The target was a K Homology domain-containing protein from Scleractinia.

Target sequence: MEKGSDNGKKSKNGGKTRNTNDDLRRSTQEEACEFLPVAENHIGFIIGKKGSTVKQIQETSGAKISTQSEKGRIGFAIRGNERQRARAKELIHKKLVGSY

Starting antibody Fv, numbered sequentially along each chain: VH: EVQLQQSGPGLVKPSQTLSLTCAISGDSITHYRNAWNWIRQSPSRGLEWLGRTYYAREWRNDYAVSVKSRITINPDTSKNQFSLQLNSVTPEDTAVYYCARERIYIKGGPLIEFFDVWGQGTMVTVSS VL: QAVVTQPASVSGSPGQSITISCTGTSSDVGAFGSVSWYQQHPGKAPKLIIYENTKRASGISYRFSGSKSGNTASLTISGLQAEDEANYYCSSSAPDDSFGGGTKVTVL

Predicted structure:
Amino acid sequence: MEKGSDNGKKSKNGGKTRNTNDDLRRSTQEEACEFLPVAENHIGFIIGKKGSTVKQIQETSGAKISTQSEKGRIGFAIRGNERQRARAKELIHKKLVGSY
Amino acid sequence: EVQLQQSGPGLVKPSQTLSLTCAISGDSITHYRNAWNWIRQSPSRGLEWLGRTYYAREWRNDYAVSVKSRITINPDTSKNQFSLQLNSVTPEDTAVYYCARERIYIKGGPLIEFFDVWGQGTMVTVSS
Amino acid sequence: QAVVTQPASVSGSPGQSITISCTGTSSDVGAFGSVSWYQQHPGKAPKLIIYENTKRASGISYRFSGSKSGNTASLTISGLQAEDEANYYCSSSAPDDSFGGGTKVTVL
């Protein structure tokens, strides 16, 4: 769905008020962090030799990925907007399925 | 407390195989964040990374191009140890050999890796 | 062949600050890599002092600090002391992972 293609109407400036187009752009670009659990022995496989695989996944998706472990759960923290996070998860899943 | 204890002979004849062992205490050789490395040091070449072994769905190895044809690094999970074998040695392989634990993870872009625990070192001389 | 480059030597007087550089590429030092620093006294194994570019290893004095700008990482030793005289190595996340050539620090 396209957003922010609007004509960018400006309200009268009465100080440091923001306009509606900035709010819409901020809203659609908001990033979030999502945890993707993976089996412990798959962490190194997704990182790849010298990080090559995960670097490529980050570049292709636009998401930022971190290894994370908490409360006995191991996996990746994935940060980005909704599209970026979905893309990163898809690429990770494809790597795991394609390697078997 | 994680410790690495090295063992193996310090004198090897040319054309023979250099063989060293590194015993791990305080950590598991299969821990997902770690890789197990051999690094050597000589006055002419400084610190030189030789290779690593690590567990990721299966045991995997990375070897330095300079020694790839001659090196083998083997894990032994039952003894929590890993070994170095370097075939067909020459006097240029004379060095102090270290094993080292490497911590590996990614943090929002950069790959983070560092050698946080080192063995005591084994001086290996290749001479007739 | 080192992938990263360090000066061969750096010297300073007690109490001064010195800086050691480690220069590489975006893949080993820059945006997609990281640098760690090791101190080695004669006859001893290397000891980790800085990891993740800027974090001090456990038990390492606050006089040691790490930084990174572009494709160059730096180790700074402030309040230089006699026991800081040693060789210092950087290591990065390059494909043929290697250490810098080392920097001999001399305390005058």

All structures and outcomes here were predicted by computation, and none was measured in an experiment.

## Heavy-chain G108Q

In short, heavy-chain G108Q was predicted to be far worse than the starting design. The glycine in CDR-H3 had hydrogen-bonded through its backbone to the target's strand residues I65 and S66. With glutamine, no reliable binding arrangement emerged, suggesting that this close approach left little room for a side chain.

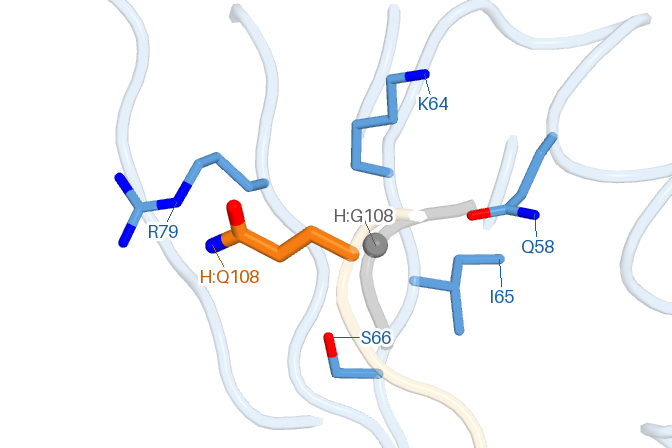
Heavy-chain G108Q overlaid on the earlier pose near target I65 and S66, with the old side chain gray, the new one orange and target residues blue. Here and below, any dashes link polar atoms that lie close in one sampled model; some don't hold up in repeat predictions, and the text doesn't count them.

## Light-chain P95G

Applied to the starting design, light-chain P95G favored predicted binding. The CDR-L3 proline had only grazed target K50, whereas glycine formed a backbone hydrogen bond to it, and neighboring light-chain A94 lost its own. Removing the rigid ring may have let the loop settle better around the lysine. This candidate became the running best.

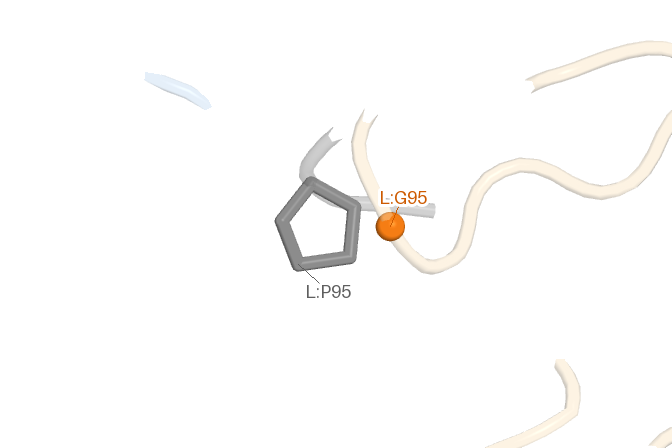
Light-chain P95G, with the old binder overlaid on the new pose and no target residue near enough to draw.

## Heavy-chain R60Y and Y105K

Heavy-chain R60Y with Y105K left the running best as much the better predicted binder. R60 in CDR-H2 had brushed target F45, and Y105 in CDR-H3 had rested against target T67. The candidate could not be docked convincingly, and neither replacement could be blamed individually.

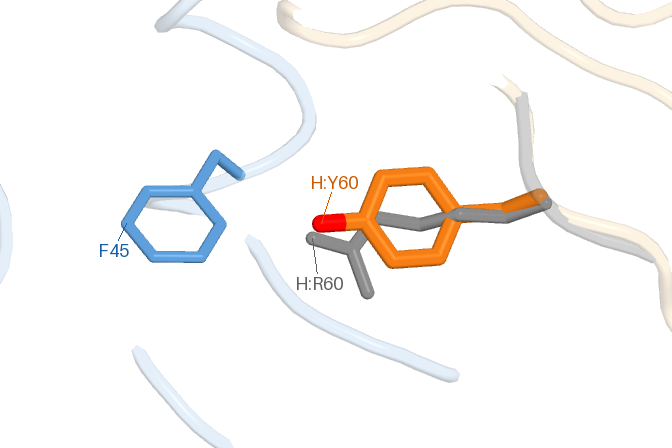
Heavy-chain R60Y overlaid on the earlier pose beside target F45.

## Heavy-chain I106L and light-chain G30D

Heavy-chain I106L with light-chain G30D was, in a word, better in the predictions. Leucine kept isoleucine's contacts with target V54 and S66 and its hydrogen bonds to T67, while also reaching I47, I65 and F76. Heavy-chain G109 gained a backbone bond to target I65, though heavy-chain D62 lost a salt bridge to target K49.

Light-chain position 30 had no lasting target contact either way. Fuller coverage of the hydrophobic patch was a plausible explanation, but leucine was not tested alone. Both replacements entered the running best.

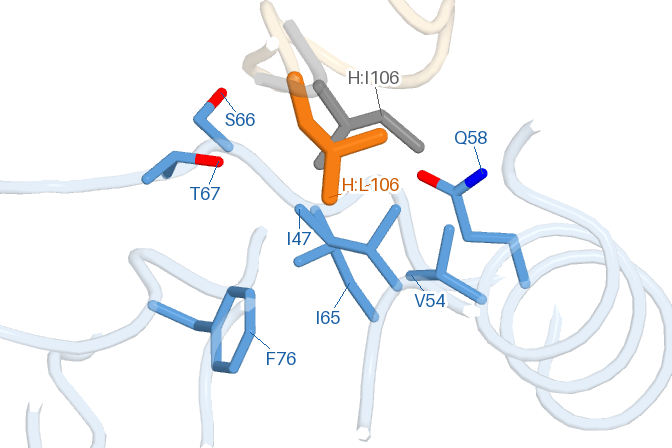
Heavy-chain I106L among target I47, V54, I65, S66, T67 and F76.

## Heavy-chain Y105D and G109S

Together, heavy-chain Y105D and G109S strongly disfavored predicted binding. Y105 had lightly touched target T67, while the G109 backbone had bonded to target Q58 and I65. No dependable pose remained. Either the new charge or a side chain at the glycine position could have unsettled CDR-H3.

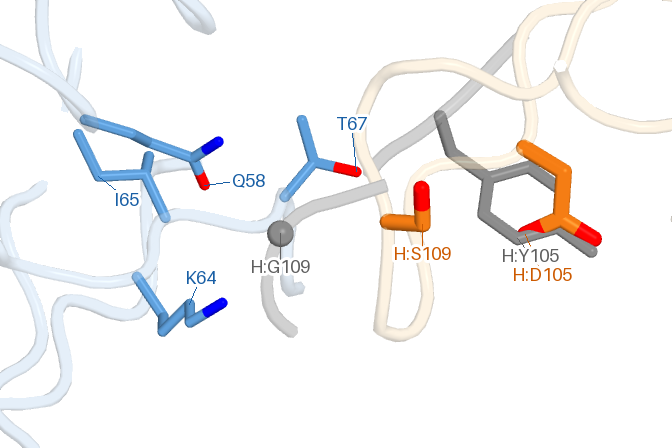
Heavy-chain Y105D and G109S near target Q58, K64, I65 and T67.

## Heavy-chain A56N and G109H

Against heavy-chain A56N with G109H, the running best was expected to remain by far the better binder. A56 in CDR-H2 had sat against G44 in a target helix, and G109 against the strand. Both replacements added bulk at close approaches, so either might explain the absence of a credible pose.

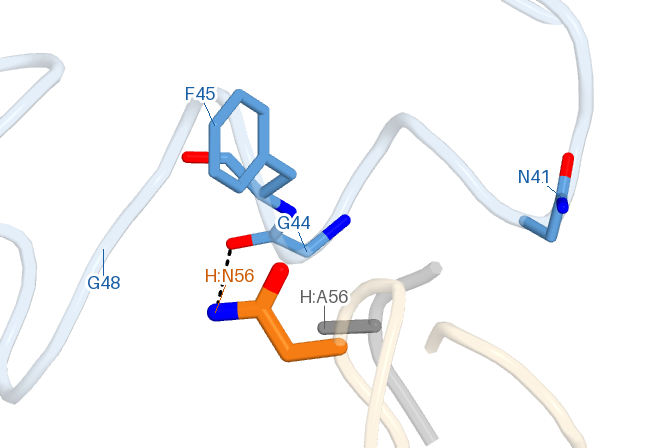
Heavy-chain A56N beside target N41, G44, F45 and G48.

## Heavy-chain R57T

The predicted verdict on heavy-chain R57T was far worse. This CDR-H2 arginine had made a backbone bond with target N41, lain against H42 and F45, and hydrogen-bonded to the backbone of L96. With threonine, the complex could not be modelled reliably. A short, branched side chain probably could not span those helical residues.

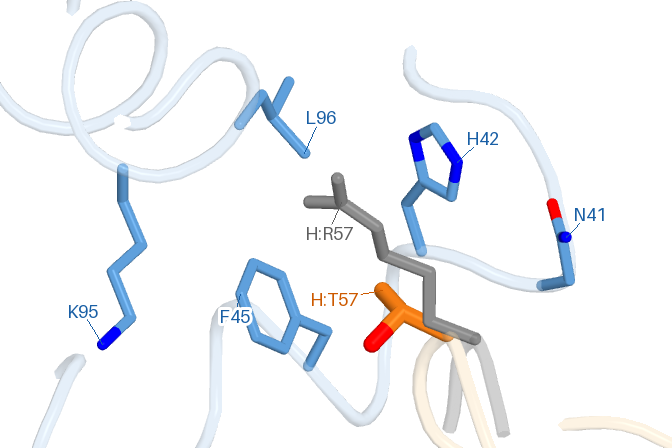
Heavy-chain R57T overlaid on the earlier pose near target N41, H42, F45 and L96.

## Light-chain D97W

Applied to the running best, light-chain D97W disfavored predicted binding. The CDR-L3 aspartate had formed a salt bridge with target K50, whereas tryptophan found no stable contact. Heavy-chain R57 also traded its bond to target L96 for one to S99, and heavy-chain G109 lost its bond to target I65. Losing a charge partner for K50 was the likeliest cause.

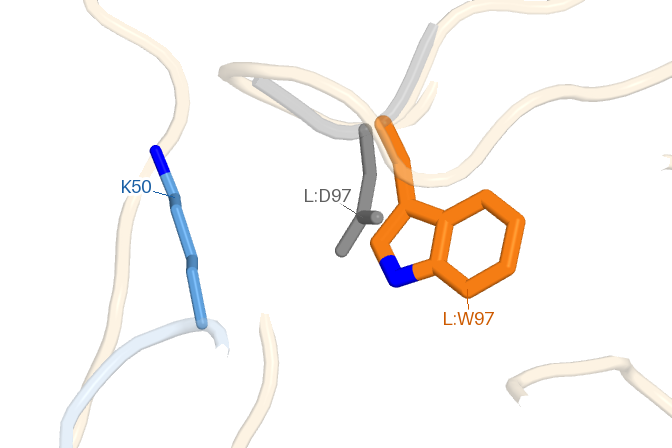
Light-chain D97W beside target K50.

## Heavy-chain R57V and L106K

Heavy-chain R57V with L106K left the running best far ahead in predicted binding. The antibody adopted a different pose. V57 left the arginine's site around target N41, H42 and F45 for the leucine's former partners I47, V54, I65 and S66, while K106 had no consistent contact. That patch appeared to prefer a nonpolar occupant, though the individual effects were inseparable.

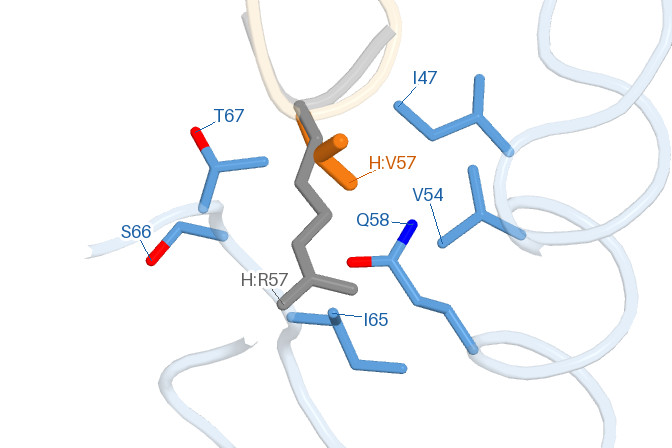
Heavy-chain R57V near target I47, V54, I65 and S66, with the old binder overlaid on the new pose.

## Heavy-chain P110E

In a word, the prediction for heavy-chain P110E was better. Neither residue at this CDR-H3 position held a contact with the target, so contacts did not explain the gain. A freer backbone, or negative charge near a lysine-rich surface, might have helped. This candidate became the running best.

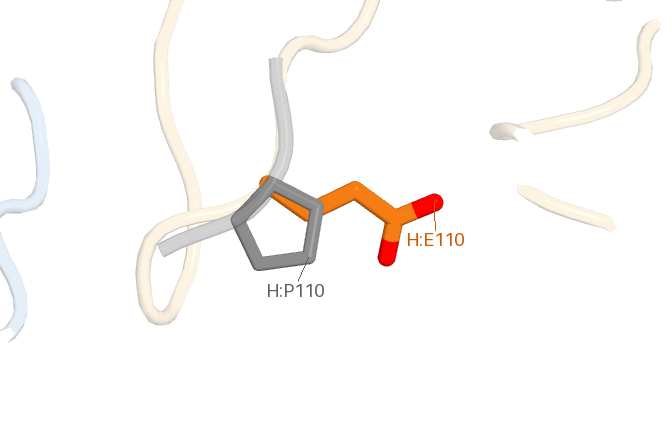
Heavy-chain P110E, with no target residue near enough to draw.

## Heavy-chain Y32R and Y105H

Heavy-chain Y32R and Y105H together weighed heavily against predicted binding. Y32 in CDR-H1 had covered target E40, I43 and I74. Arginine kept E40 and reached N41, but abandoned both isoleucines. H105 only skimmed target T67, which heavy-chain L106 now leaned on, and heavy-chain R60 left target F45. Lost hydrophobic contact at either tyrosine could have contributed.

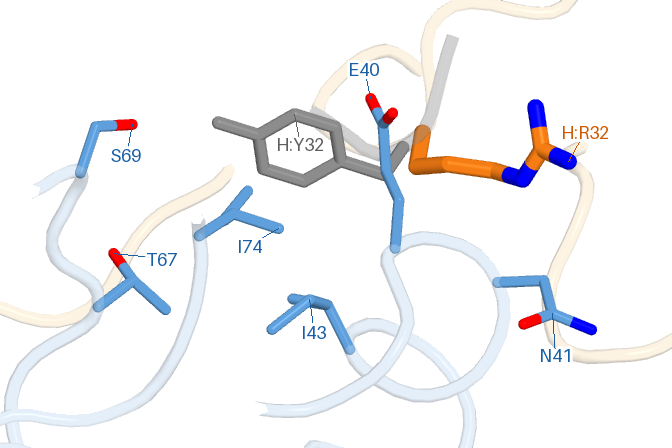
Heavy-chain Y32R near target E40, N41, I43 and I74.

## Heavy-chain Y54R and E58R

With heavy-chain Y54R and E58R, the running best was roughly matched as a predicted binder. In CDR-H2, Y54 had grazed target K49, while R54 hydrogen-bonded to the backbone of target G44. R58 brushed target Y100, where glutamate had held no contact. Heavy-chain R57 added contact with target L96, and light-chain D97 with target K50. These additions brought no clear benefit, and the pair was not kept.

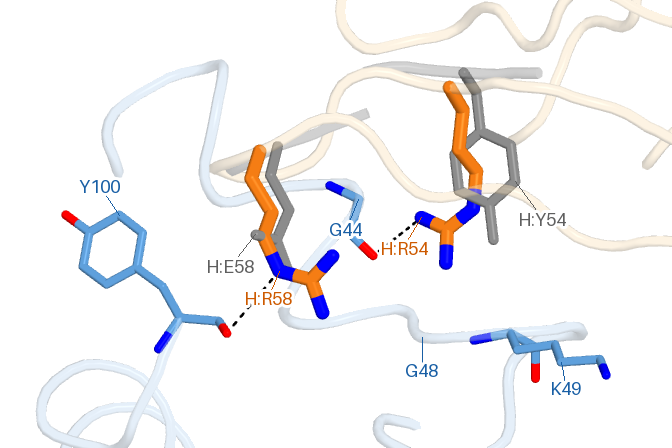
Heavy-chain Y54R and E58R near target G44, K49 and Y100.

## Heavy-chain Y105E

Summed up in a word, heavy-chain Y105E was worse for predicted binding. Glutamate made only slight contact with target T67, where tyrosine had packed. Neighboring heavy-chain L106 gained T67 but lost target I47 and F76. The tyrosine may therefore have helped seat the leucine, consistent with the poor showing of the paired candidates carrying lysine, aspartate or histidine here.

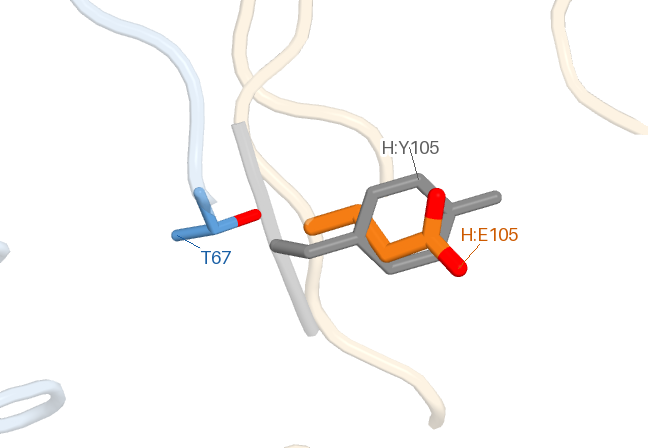
Heavy-chain Y105E beside target T67.

## Heavy-chain L106E and G109N

Applied together, heavy-chain L106E and G109N sharply disfavored predicted binding. L106 had filled the patch around target I47, V54 and F76, and G109 had bonded to target Q58 and I65. No trustworthy complex emerged. Burying a charge and crowding the glycine site were both plausible causes.

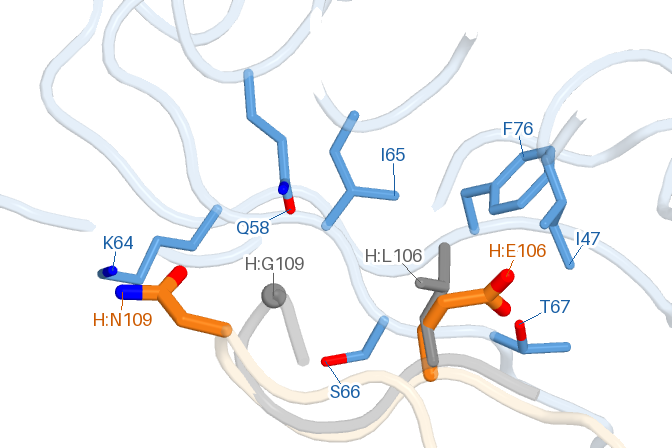
Heavy-chain L106E and G109N overlaid on the earlier pose near target I47, Q58, I65 and F76.

## Heavy-chain Y55N and R60L

A candidate carrying heavy-chain Y55N and R60L was expected to bind about as well as the running best. N55 retained only a faint touch on target N41, where tyrosine had packed, and L60 gave up arginine's contact with target F45. Both CDR-H2 contacts thus appeared dispensable. The running best stayed unchanged.

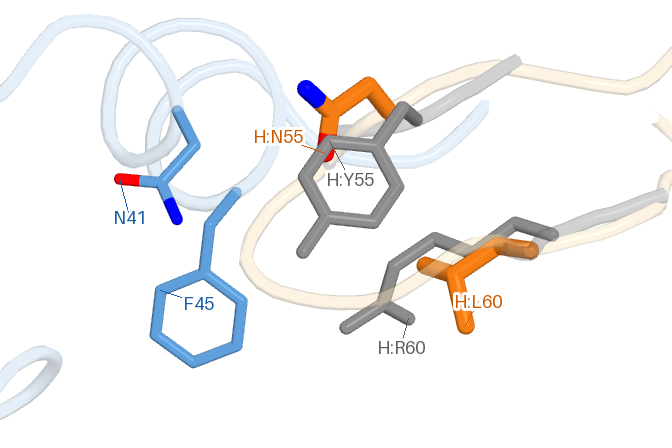
Heavy-chain Y55N and R60L near target N41 and F45.

## Heavy-chain Y54R

On its own, heavy-chain Y54R was essentially neutral in the predictions. It exchanged a glancing contact with target K49 for equally light ones with G44 and I47. Heavy-chain D62 regained its salt bridge to target K49, while heavy-chain R60 lost target F45. The similar result with E58R included suggested that neither arginine mattered much, and Y54R was not kept.

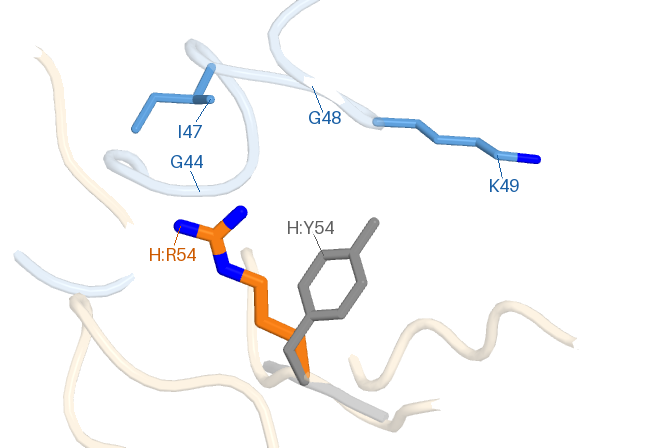
Heavy-chain Y54R near target G44, I47 and K49.

## Heavy-chain G109V

Applied to the running best, heavy-chain G109V strongly disfavored predicted binding. Glycine's backbone bonds to target Q58 and I65 gave way to marginal contacts with Q58 and K64. Heavy-chain L111 lost target G51, while heavy-chain L106 picked up target T67. This single replacement suggested that the loop needed glycine's small size or flexibility, in keeping with the paired serine, histidine and asparagine candidates.

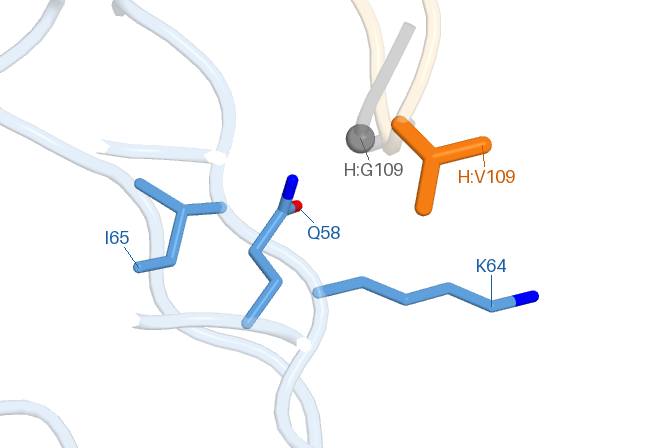
Heavy-chain G109V beside target Q58, K64 and I65.

## Heavy-chain L106I and light-chain G95N

Heavy-chain L106I with light-chain G95N approximately matched the running best as a predicted binder. Isoleucine kept target I47, V54, S66 and the bonds to T67, but lost I65 and F76. N95 preserved the backbone bond to target K50, so glycine was not essential there. Either leucine's extra reach mattered little or asparagine offset its loss. Neither replacement was kept.

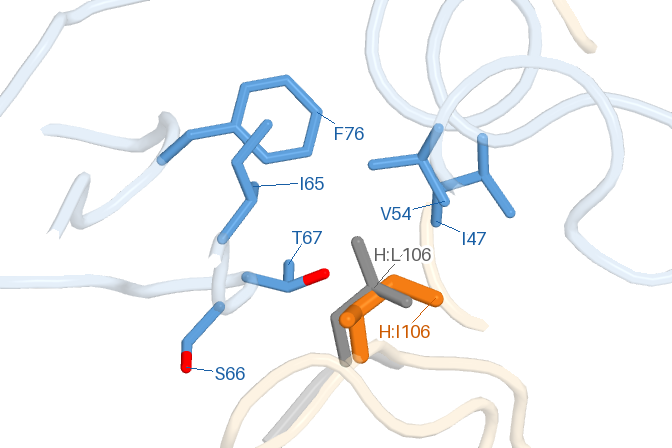
Heavy-chain L106I among target I47, V54, I65, S66, T67 and F76.

## The final design and the target's preferences

The best design overall carried heavy-chain I106L and P110E with light-chain G30D and P95G. It had a confidently modelled interface and was predicted to bind far better than the start.

Final sequence: VH: EVQLQQSGPGLVKPSQTLSLTCAISGDSITHYRNAWNWIRQSPSRGLEWLGRTYYAREWRNDYAVSVKSRITINPDTSKNQFSLQLNSVTPEDTAVYYCARERIYLKGGELIEFFDVWGQGTMVTVSS VL: QAVVTQPASVSGSPGQSITISCTGTSSDVDAFGSVSWYQQHPGKAPKLIIYENTKRASGISYRFSGSKSGNTASLTISGLQAEDEANYYCSSSAGDDSFGGGTKVTVL

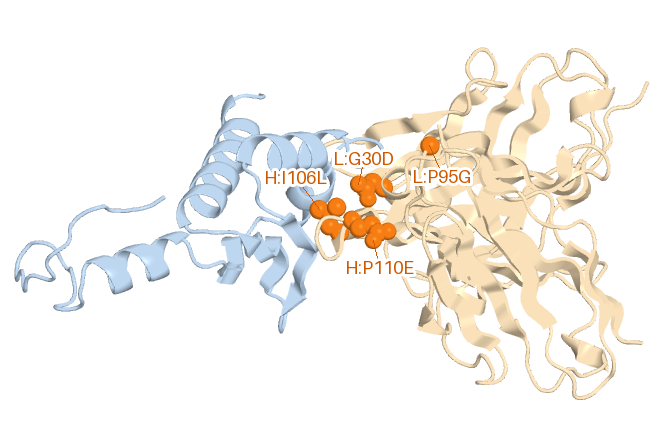
The whole final complex, with the target pale blue, the binder pale orange and side chains differing from the start as orange spheres.

The predictions favored a CDR-H3 held closely against the target's I65–T67 strand by backbone hydrogen bonds. That meant glycine at heavy-chain 108 and 109, tyrosine at 105, and leucine or isoleucine at 106 facing the hydrophobic patch around target I47 and V54. Glutamate was preferred to proline at heavy-chain 110, for reasons the contacts did not reveal.

On the target's helical face, they favored the long arginine at heavy-chain 57 across N41, H42 and F45. Tyrosine at heavy-chain 32 and alanine at 56 also looked worth keeping, though each was replaced only in a pair. Around target K50, the favored arrangement combined salt bridges from light-chain D97 and the untested heavy-chain E113 with a backbone bond from glycine or asparagine at light-chain 95. Heavy-chain 54, 55, 58 and 60 appeared more tolerant.

The predictions argued against adding side chains at heavy-chain 108 or 109, shortening heavy-chain R57, or removing the acid at light-chain 97. They also discouraged charge at heavy-chain 105 and, on paired evidence only, at 106.